# Sheet Against Sheet: A Minibinder for a Bacterial Thioesterase Domain

Let's begin with the surface our binder covers. It is an exposed face of a β-sheet in a bacterial thioesterase domain-containing protein, where charged, polar and hydrophobic side chains lie close together. Our 93-residue minibinder lays its own four strands against it.

Here is the target: MNPESAHLISKAISGPFAKHLSISVVEAKTGHAVLEMPIGKIHKEIDGKVSYGAIVALADTTIGIGARTVMGKGEESATLEIQIIQLEQTSASHLISNSIIRREDDMLITGTVTVSDKHGNEIAIGQGTFAIFQANQSPTHIKTSAPS

And here is the starting binder: MSLSREEIIEEGDEEILRYLRENKDEIVEALREKRDVDQSVKGENVRANISFQKVKSGIIVFAAVISNGKLDAYNLGSEELLELIREIIEKVR

This is the structural model for those sequences.
Amino acid sequence: MNPESAHLISKAISGPFAKHLSISVVEAKTGHAVLEMPIGKIHKEIDGKVSYGAIVALADTTIGIGARTVMGKGEESATLEIQIIQLEQTSASHLISNSIIRREDDMLITGTVTVSDKHGNEIAIGQGTFAIFQANQSPTHIKTSAPS
Amino acid sequence: MSLSREEIIEEGDEEILRYLRENKDEIVEALREKRDVDQSVKGENVRANISFQKVKSGIIVFAAVISNGKLDAYNLGSEELLELIREIIEKVR
């Protein structure tokens, strides 16, 4: 993984939502990311089970960070589709999430994700597709007159 | 003019069906060996992907299509596609 990917990954995980959920990167290398999320009161529903929304946030972030590991300088991404399925409810105190990412070409990244507890029980799985575009397009003519 | 939703889905479905028919044995072998299958294919106007993920209780399948131009994305699940997926999963036993 190049130094610019490492910097952008650090920036992406430093956002307020990821910090609020205590999501952190365990490992990131080309085509692969491992994240973790310790479970506190904010992650739980009234019944003590980990919130579906928290699990989805961890999974989505893990795919997104993984996608970053196969992107280069000046590239940005946007989610085209993502599907995440919770396989079982959990009262785990800690979740681990692992993504496997494949860059298809200059335009598309695909990836899968698995969320597990520390005992290896699969809590959720998912898949996503991301568009790649160049951030530094010439912006001076964002709107042009239609030909008449 | 861009393709309609129905045209995008039809082309994506056809590309995934072709991939599954051509690679059925390899997919079954991978799943028997507890390896997930994750594949993208290209059509004339779309790109499609399919993922078979082996979990404790069975196999979960995701399939989607993305149009080349507008990058519209849809899930795939035609009757013919579902029948072929079931056939593959049944052979994994």

All the structures and binding outcomes you will meet come from computer prediction, and none is a laboratory measurement. A script picks the edits, and we compare each design with the best so far, which I'll call the template. Edited residues always belong to the binder.

## The charged edge and the central patch

Design 1 is S40L, on strand 1, where the serine hydrogen-bonds to the target's R102 and E104. Computed binding goes down, and the binder no longer has a reliable placement. In this template, those hydrogen bonds may be worth more than anything leucine offers.

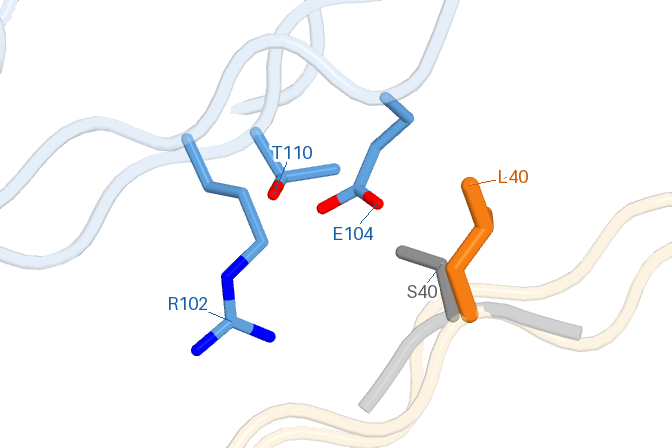
S40L beside target R102, E104 and T110, with the old side chain gray, the new one orange and the target's residues blue. Each close-up shows one of several predicted models, with close polar atoms joined by dashes; the text follows the consensus of the predictions, so the two can differ.

Design 2 makes F62Y on strand 3. The phenylalanine rests on a central patch of the target formed by Q83, I85, I125, G126 and Q127. The edit is predicted to be very damaging, and the complex becomes uncertain. Tyrosine adds only a hydroxyl, so I suspect there is little spare room around this ring.

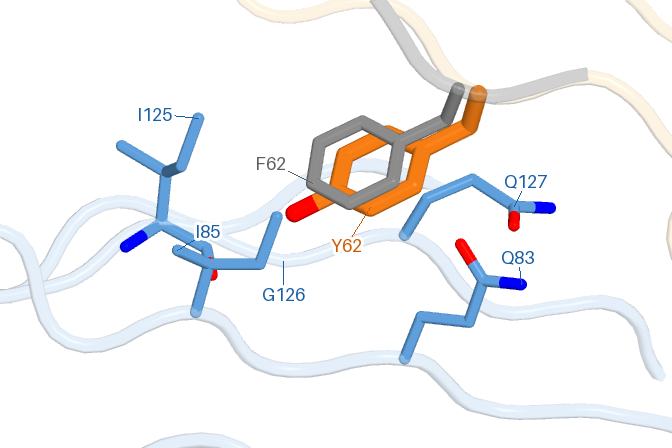
F62Y with target Q83, I85, I125, G126 and Q127.

Design 3 tries K54R on strand 2, where the lysine only grazes target E122. Computed binding holds steady. Arginine keeps the charge and stays just as peripheral, so we keep the template.

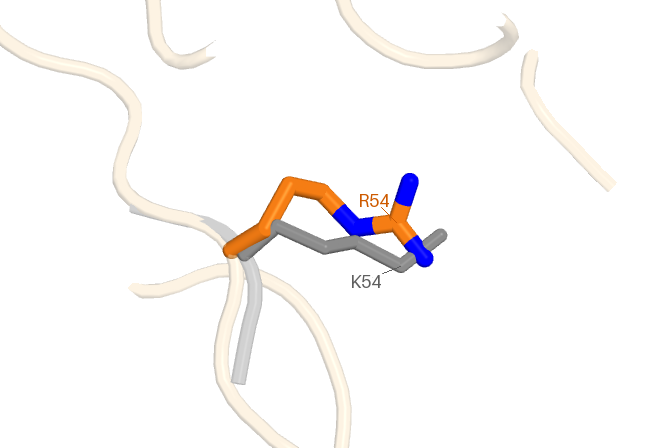
K54R, with no target residue close enough to draw.

Design 4 combines R47K/F62L. R47, on strand 2, forms a salt bridge with target D105 and leans on L108, while F62 covers the central patch. Computed binding drops sharply, leaving no dependable arrangement to inspect. Both side chains get smaller, but this design cannot tell us which edit matters.

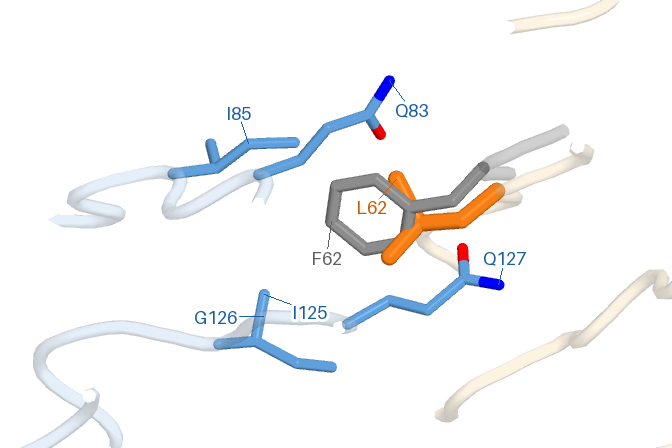
F62L with target Q83, I85, I125, G126 and Q127.

Design 5 is R47K/Q53W. Besides R47, it replaces a strand 2 glutamine that lies against target T112 and I125 and hydrogen-bonds to the backbone of G126. The pair is predicted to weaken binding, and the binder's position is again unclear. Tryptophan might crowd the site, or lysine might stand in poorly for arginine.

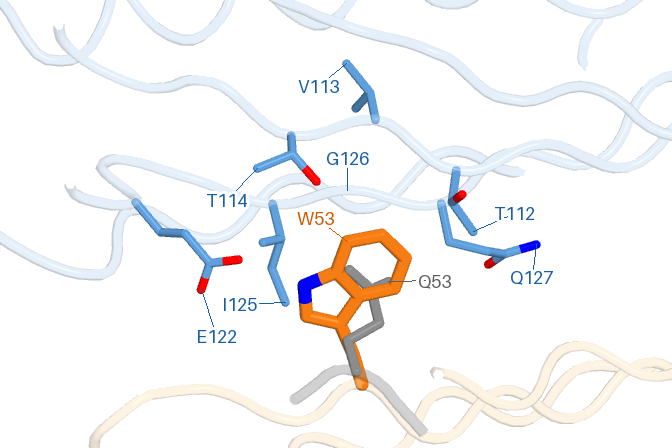
Q53W among target residues including T112, I125 and G126.

## The polar contacts of strands 1 and 2

In design 6 we have N49H, on strand 2, where asparagine hydrogen-bonds to target T129. Computed binding goes up, and this becomes our template. Histidine keeps that bond, settles against target T110 and Q127, and adds a backbone hydrogen bond with Q127. A flat, polar ring seems suited to covering this surface while still hydrogen-bonding.

Notice that other binder residues adjust. D38 now touches target T112, and S51 bonds to Q127. Meanwhile S40 loses its bond to target R102, N75 loses its bond to Q83, and A73 leaves L80.

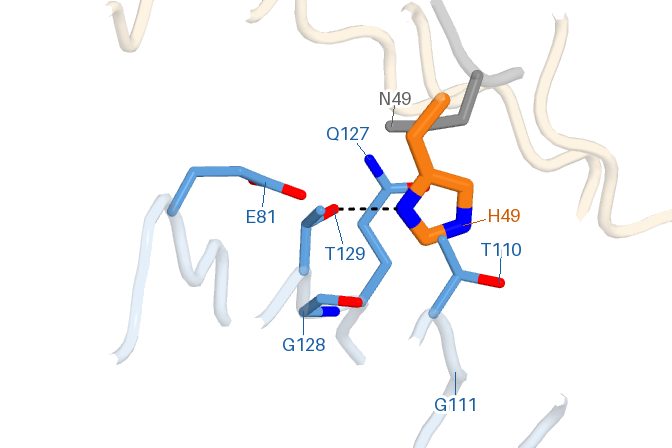
N49H among target residues including T110, Q127 and T129.

Design 7 is D38S, on strand 1. The aspartate holds target R102 through both a salt bridge and a backbone hydrogen bond, and also touches T112. Here the edit is predicted to be damaging. Serine retains only the backbone bond, and the binder's H49 and S51 each lose a hydrogen bond to target Q127. The salt bridge probably helps seat the neighboring strand too.

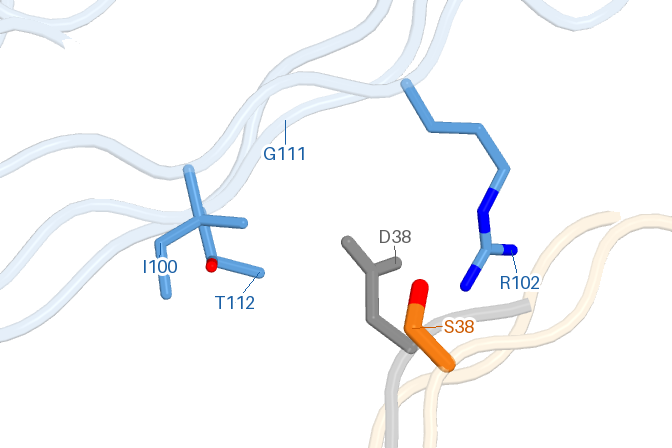
D38S near target R102 and T112.

Design 8, D38E/Q39E, changes that same aspartate along with the next residue, which just brushes target R102. Computed binding falls steeply, and no trustworthy complex emerges. Extra negative charge near an arginine is evidently not enough. Glutamate may be too long at 38, although we cannot separate the two edits.

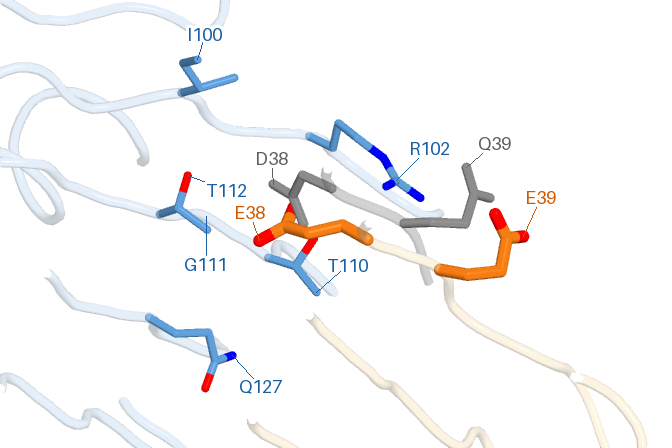
D38E/Q39E near target R102, T110, T112 and Q127.

Design 9 applies K54R to the current template, whose lysine still sits at the fringe of target E122. The swap is predicted to be tolerated, with no real gain. Arginine makes the same glancing contact, and we leave it behind.

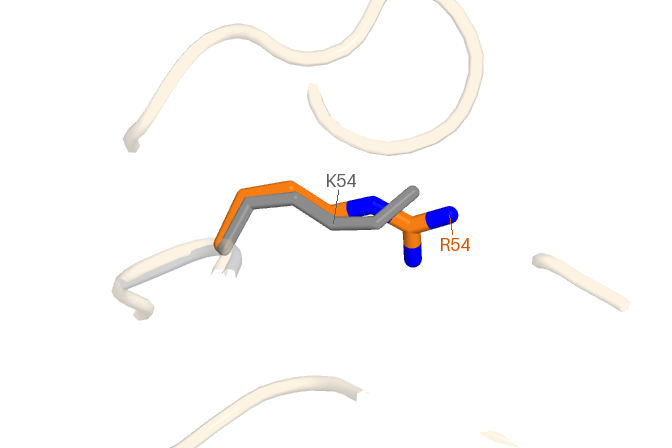
K54R, with no target residue in drawing range.

## Across the sheet and its loops

Design 10 takes F62L alone, replacing the ring on the central patch. Computed binding is essentially unchanged, so the template stays. Leucine loses target I125 but still reaches Q83, I85, G126 and Q127, and the binder's H49 gains a hydrogen bond to Q127. Apparently a smaller hydrophobic side chain can serve. That casts suspicion on R47K in design 4, though the template was different then.

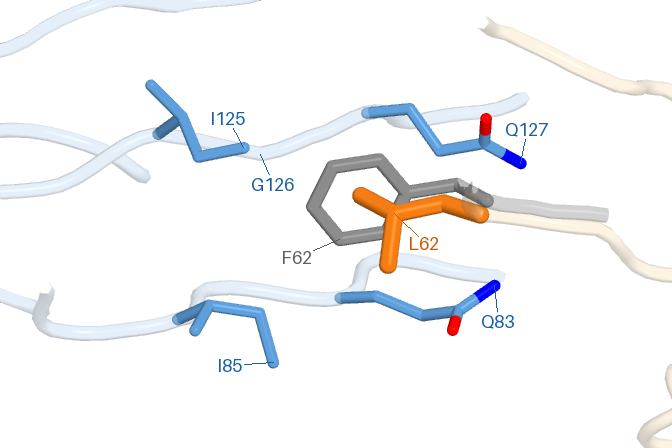
F62L against target Q83, I85, I125, G126 and Q127.

Design 11 introduces K70W in a loop, where lysine has no lasting contact with the target. It is predicted to weaken binding. Tryptophan does reach a hydrophobic corner made of target L80, M107, L108 and A131, but the binder's H49 loses its contact with T110, its bond to T129 and its backbone bond to Q127. My reading is that accommodating the ring at the edge disturbs the middle.

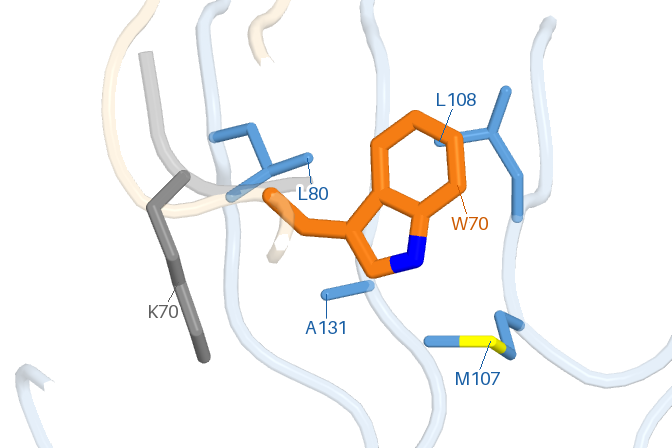
K70W with target L80, M107, L108 and A131, the old binder laid onto the new pose.

Design 12 makes D38K, at the aspartate paired with target R102. The result is a large fall in computed binding, with no convincing placement. Lysine removes the salt bridge and probably repels the arginine.

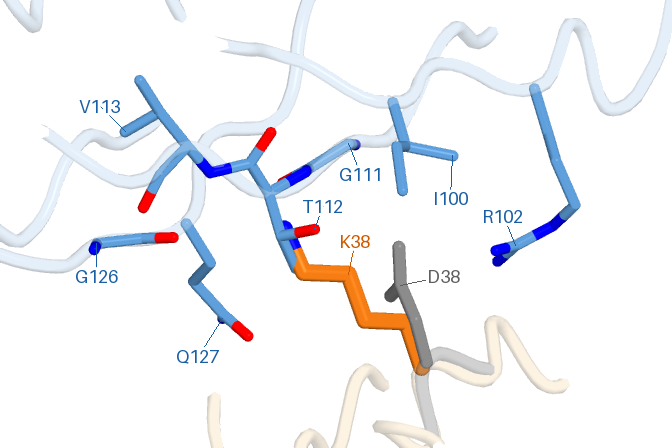
D38K near target R102 and T112, the variant laid onto the earlier design's pose.

Design 13 brings I60V/G69E. The strand 3 isoleucine touches target I125, and the loop glycine has no regular partner. Together they are predicted to be advantageous, and both enter the template. Valine still touches I125, and glutamate makes no consistent contact. The contacts don't explain the gain, and neither edit can claim it alone.

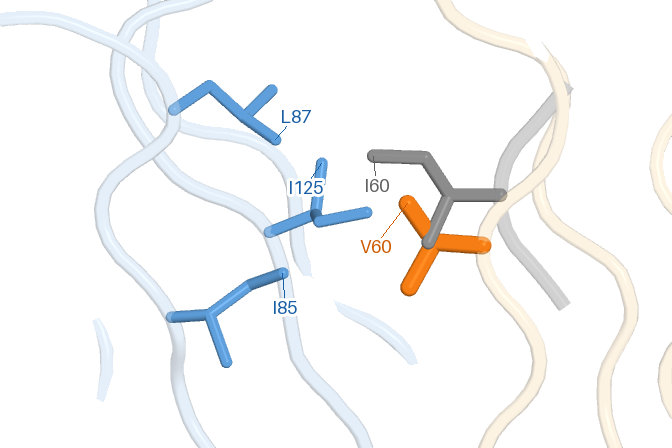
I60V beside target I85, L87 and I125.

Design 14 puts S40L into this template, where the serine touches and hydrogen-bonds to target E104. Computed binding rises sharply, and we carry the edit forward. Leucine lies against target E104 and T110, while the binder's H49 gains a hydrogen bond to E81 and its A73 loses contact there.

Why does this differ from design 1? The serine had already lost its bond to R102, so there may be less to give up. Leucine also shares T110 with H49, suggesting that they cover the nonpolar parts of that surface together. But I60V/G69E has arrived too, so histidine's role remains an inference.

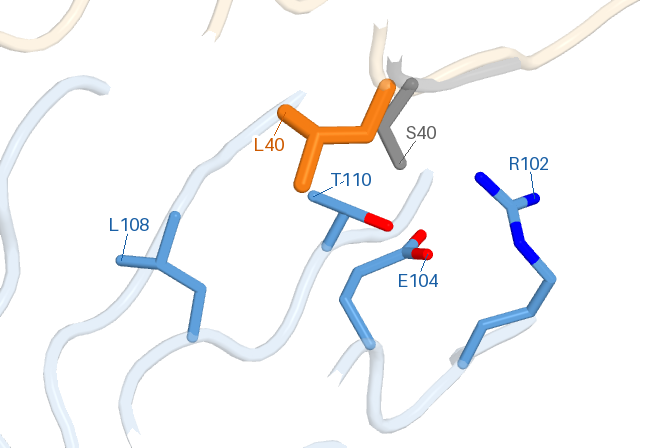
S40L with target R102, E104, L108 and T110.

Design 15 is S51A, on strand 2, where serine hydrogen-bonds to target Q127 through both side chain and backbone. This is predicted to weaken binding greatly. Alanine merely skims target T112, the binder's H49 loses its bond to E81 and its backbone bond to Q127, and D38 slips off T112. That small hydroxyl seems to hold a wider network together.

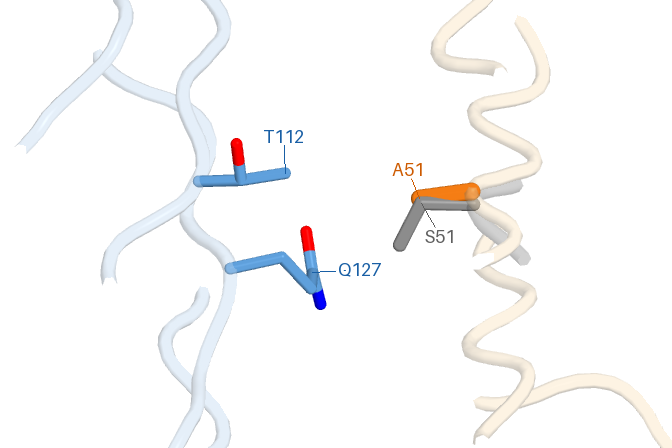
S51A near target T112 and Q127.

Design 16 tries L71F on strand 4, where leucine contacts target L80. Computed binding stays about level. Phenylalanine also reaches target M107 and A131, yet covering more of this corner brings no clear benefit, and we keep leucine.

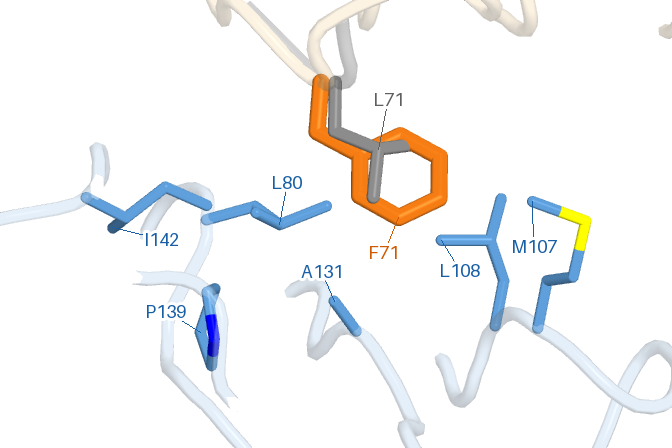
L71F among target residues including L80, M107 and A131.

Design 17 makes F62W, at the phenylalanine on the central patch. It is predicted to be severely damaging. Tryptophan touches the same target residues, but the binder's H49 and S51 lose their backbone bonds to Q127, and H49 loses E81. The larger ring probably displaces strand 2, which fits the limited room we inferred from tyrosine.

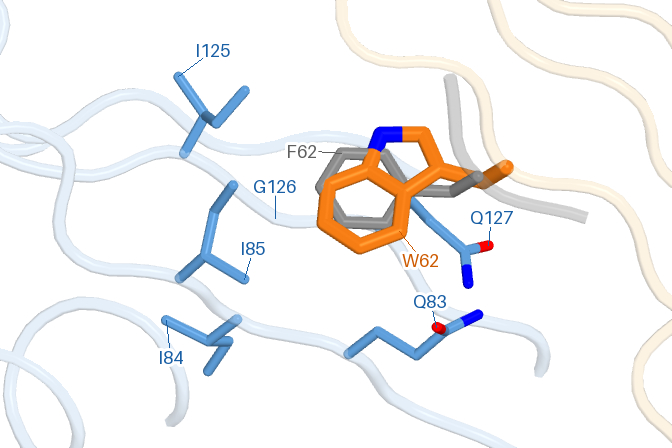
F62W among target residues including Q83, I85, I125 and Q127.

## The whole interface

Our best is design 14, carrying S40L/N49H/I60V/G69E. Its predicted binding is far stronger than the starting binder's, and its interface is modelled with confidence.

Here is its sequence: MSLSREEIIEEGDEEILRYLRENKDEIVEALREKRDVDQLVKGENVRAHISFQKVKSGIVVFAAVISNEKLDAYNLGSEELLELIREIIEKVR

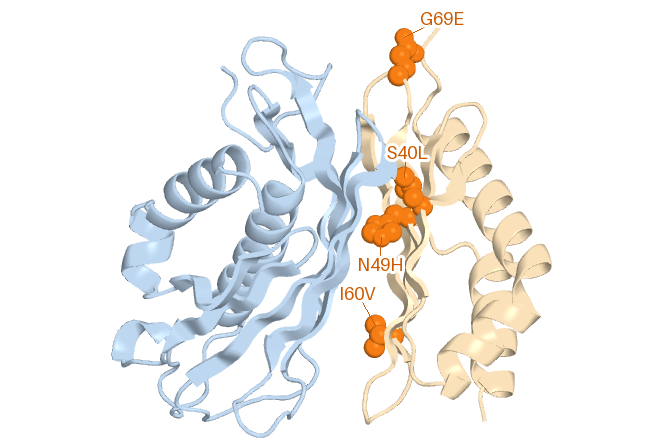
The final complex, with the target pale blue, the binder pale orange and the side chains that differ from the start as orange spheres.

So what does this target want? The predictions favor a polar network around its Q127, supplied by histidine at binder position 49 and serine at 51. They favor aspartate at 38, facing target R102, and, with the other retained edits present, leucine at 40 over target E104 and T110.

On the central patch, they favor phenylalanine or leucine at 62. The binder's V55, V60, I66 and L71 provide hydrophobic cover from target L87 and I125 across to L80. R47 and Q53 look worth keeping, though they were only edited in combinations.

The predictions argue against removing or reversing the charge at 38, dropping the hydroxyl at 51, enlarging the ring at 62, or putting tryptophan at 70. Above all, they favor added contacts that leave the hydrogen bonds around target Q127 intact.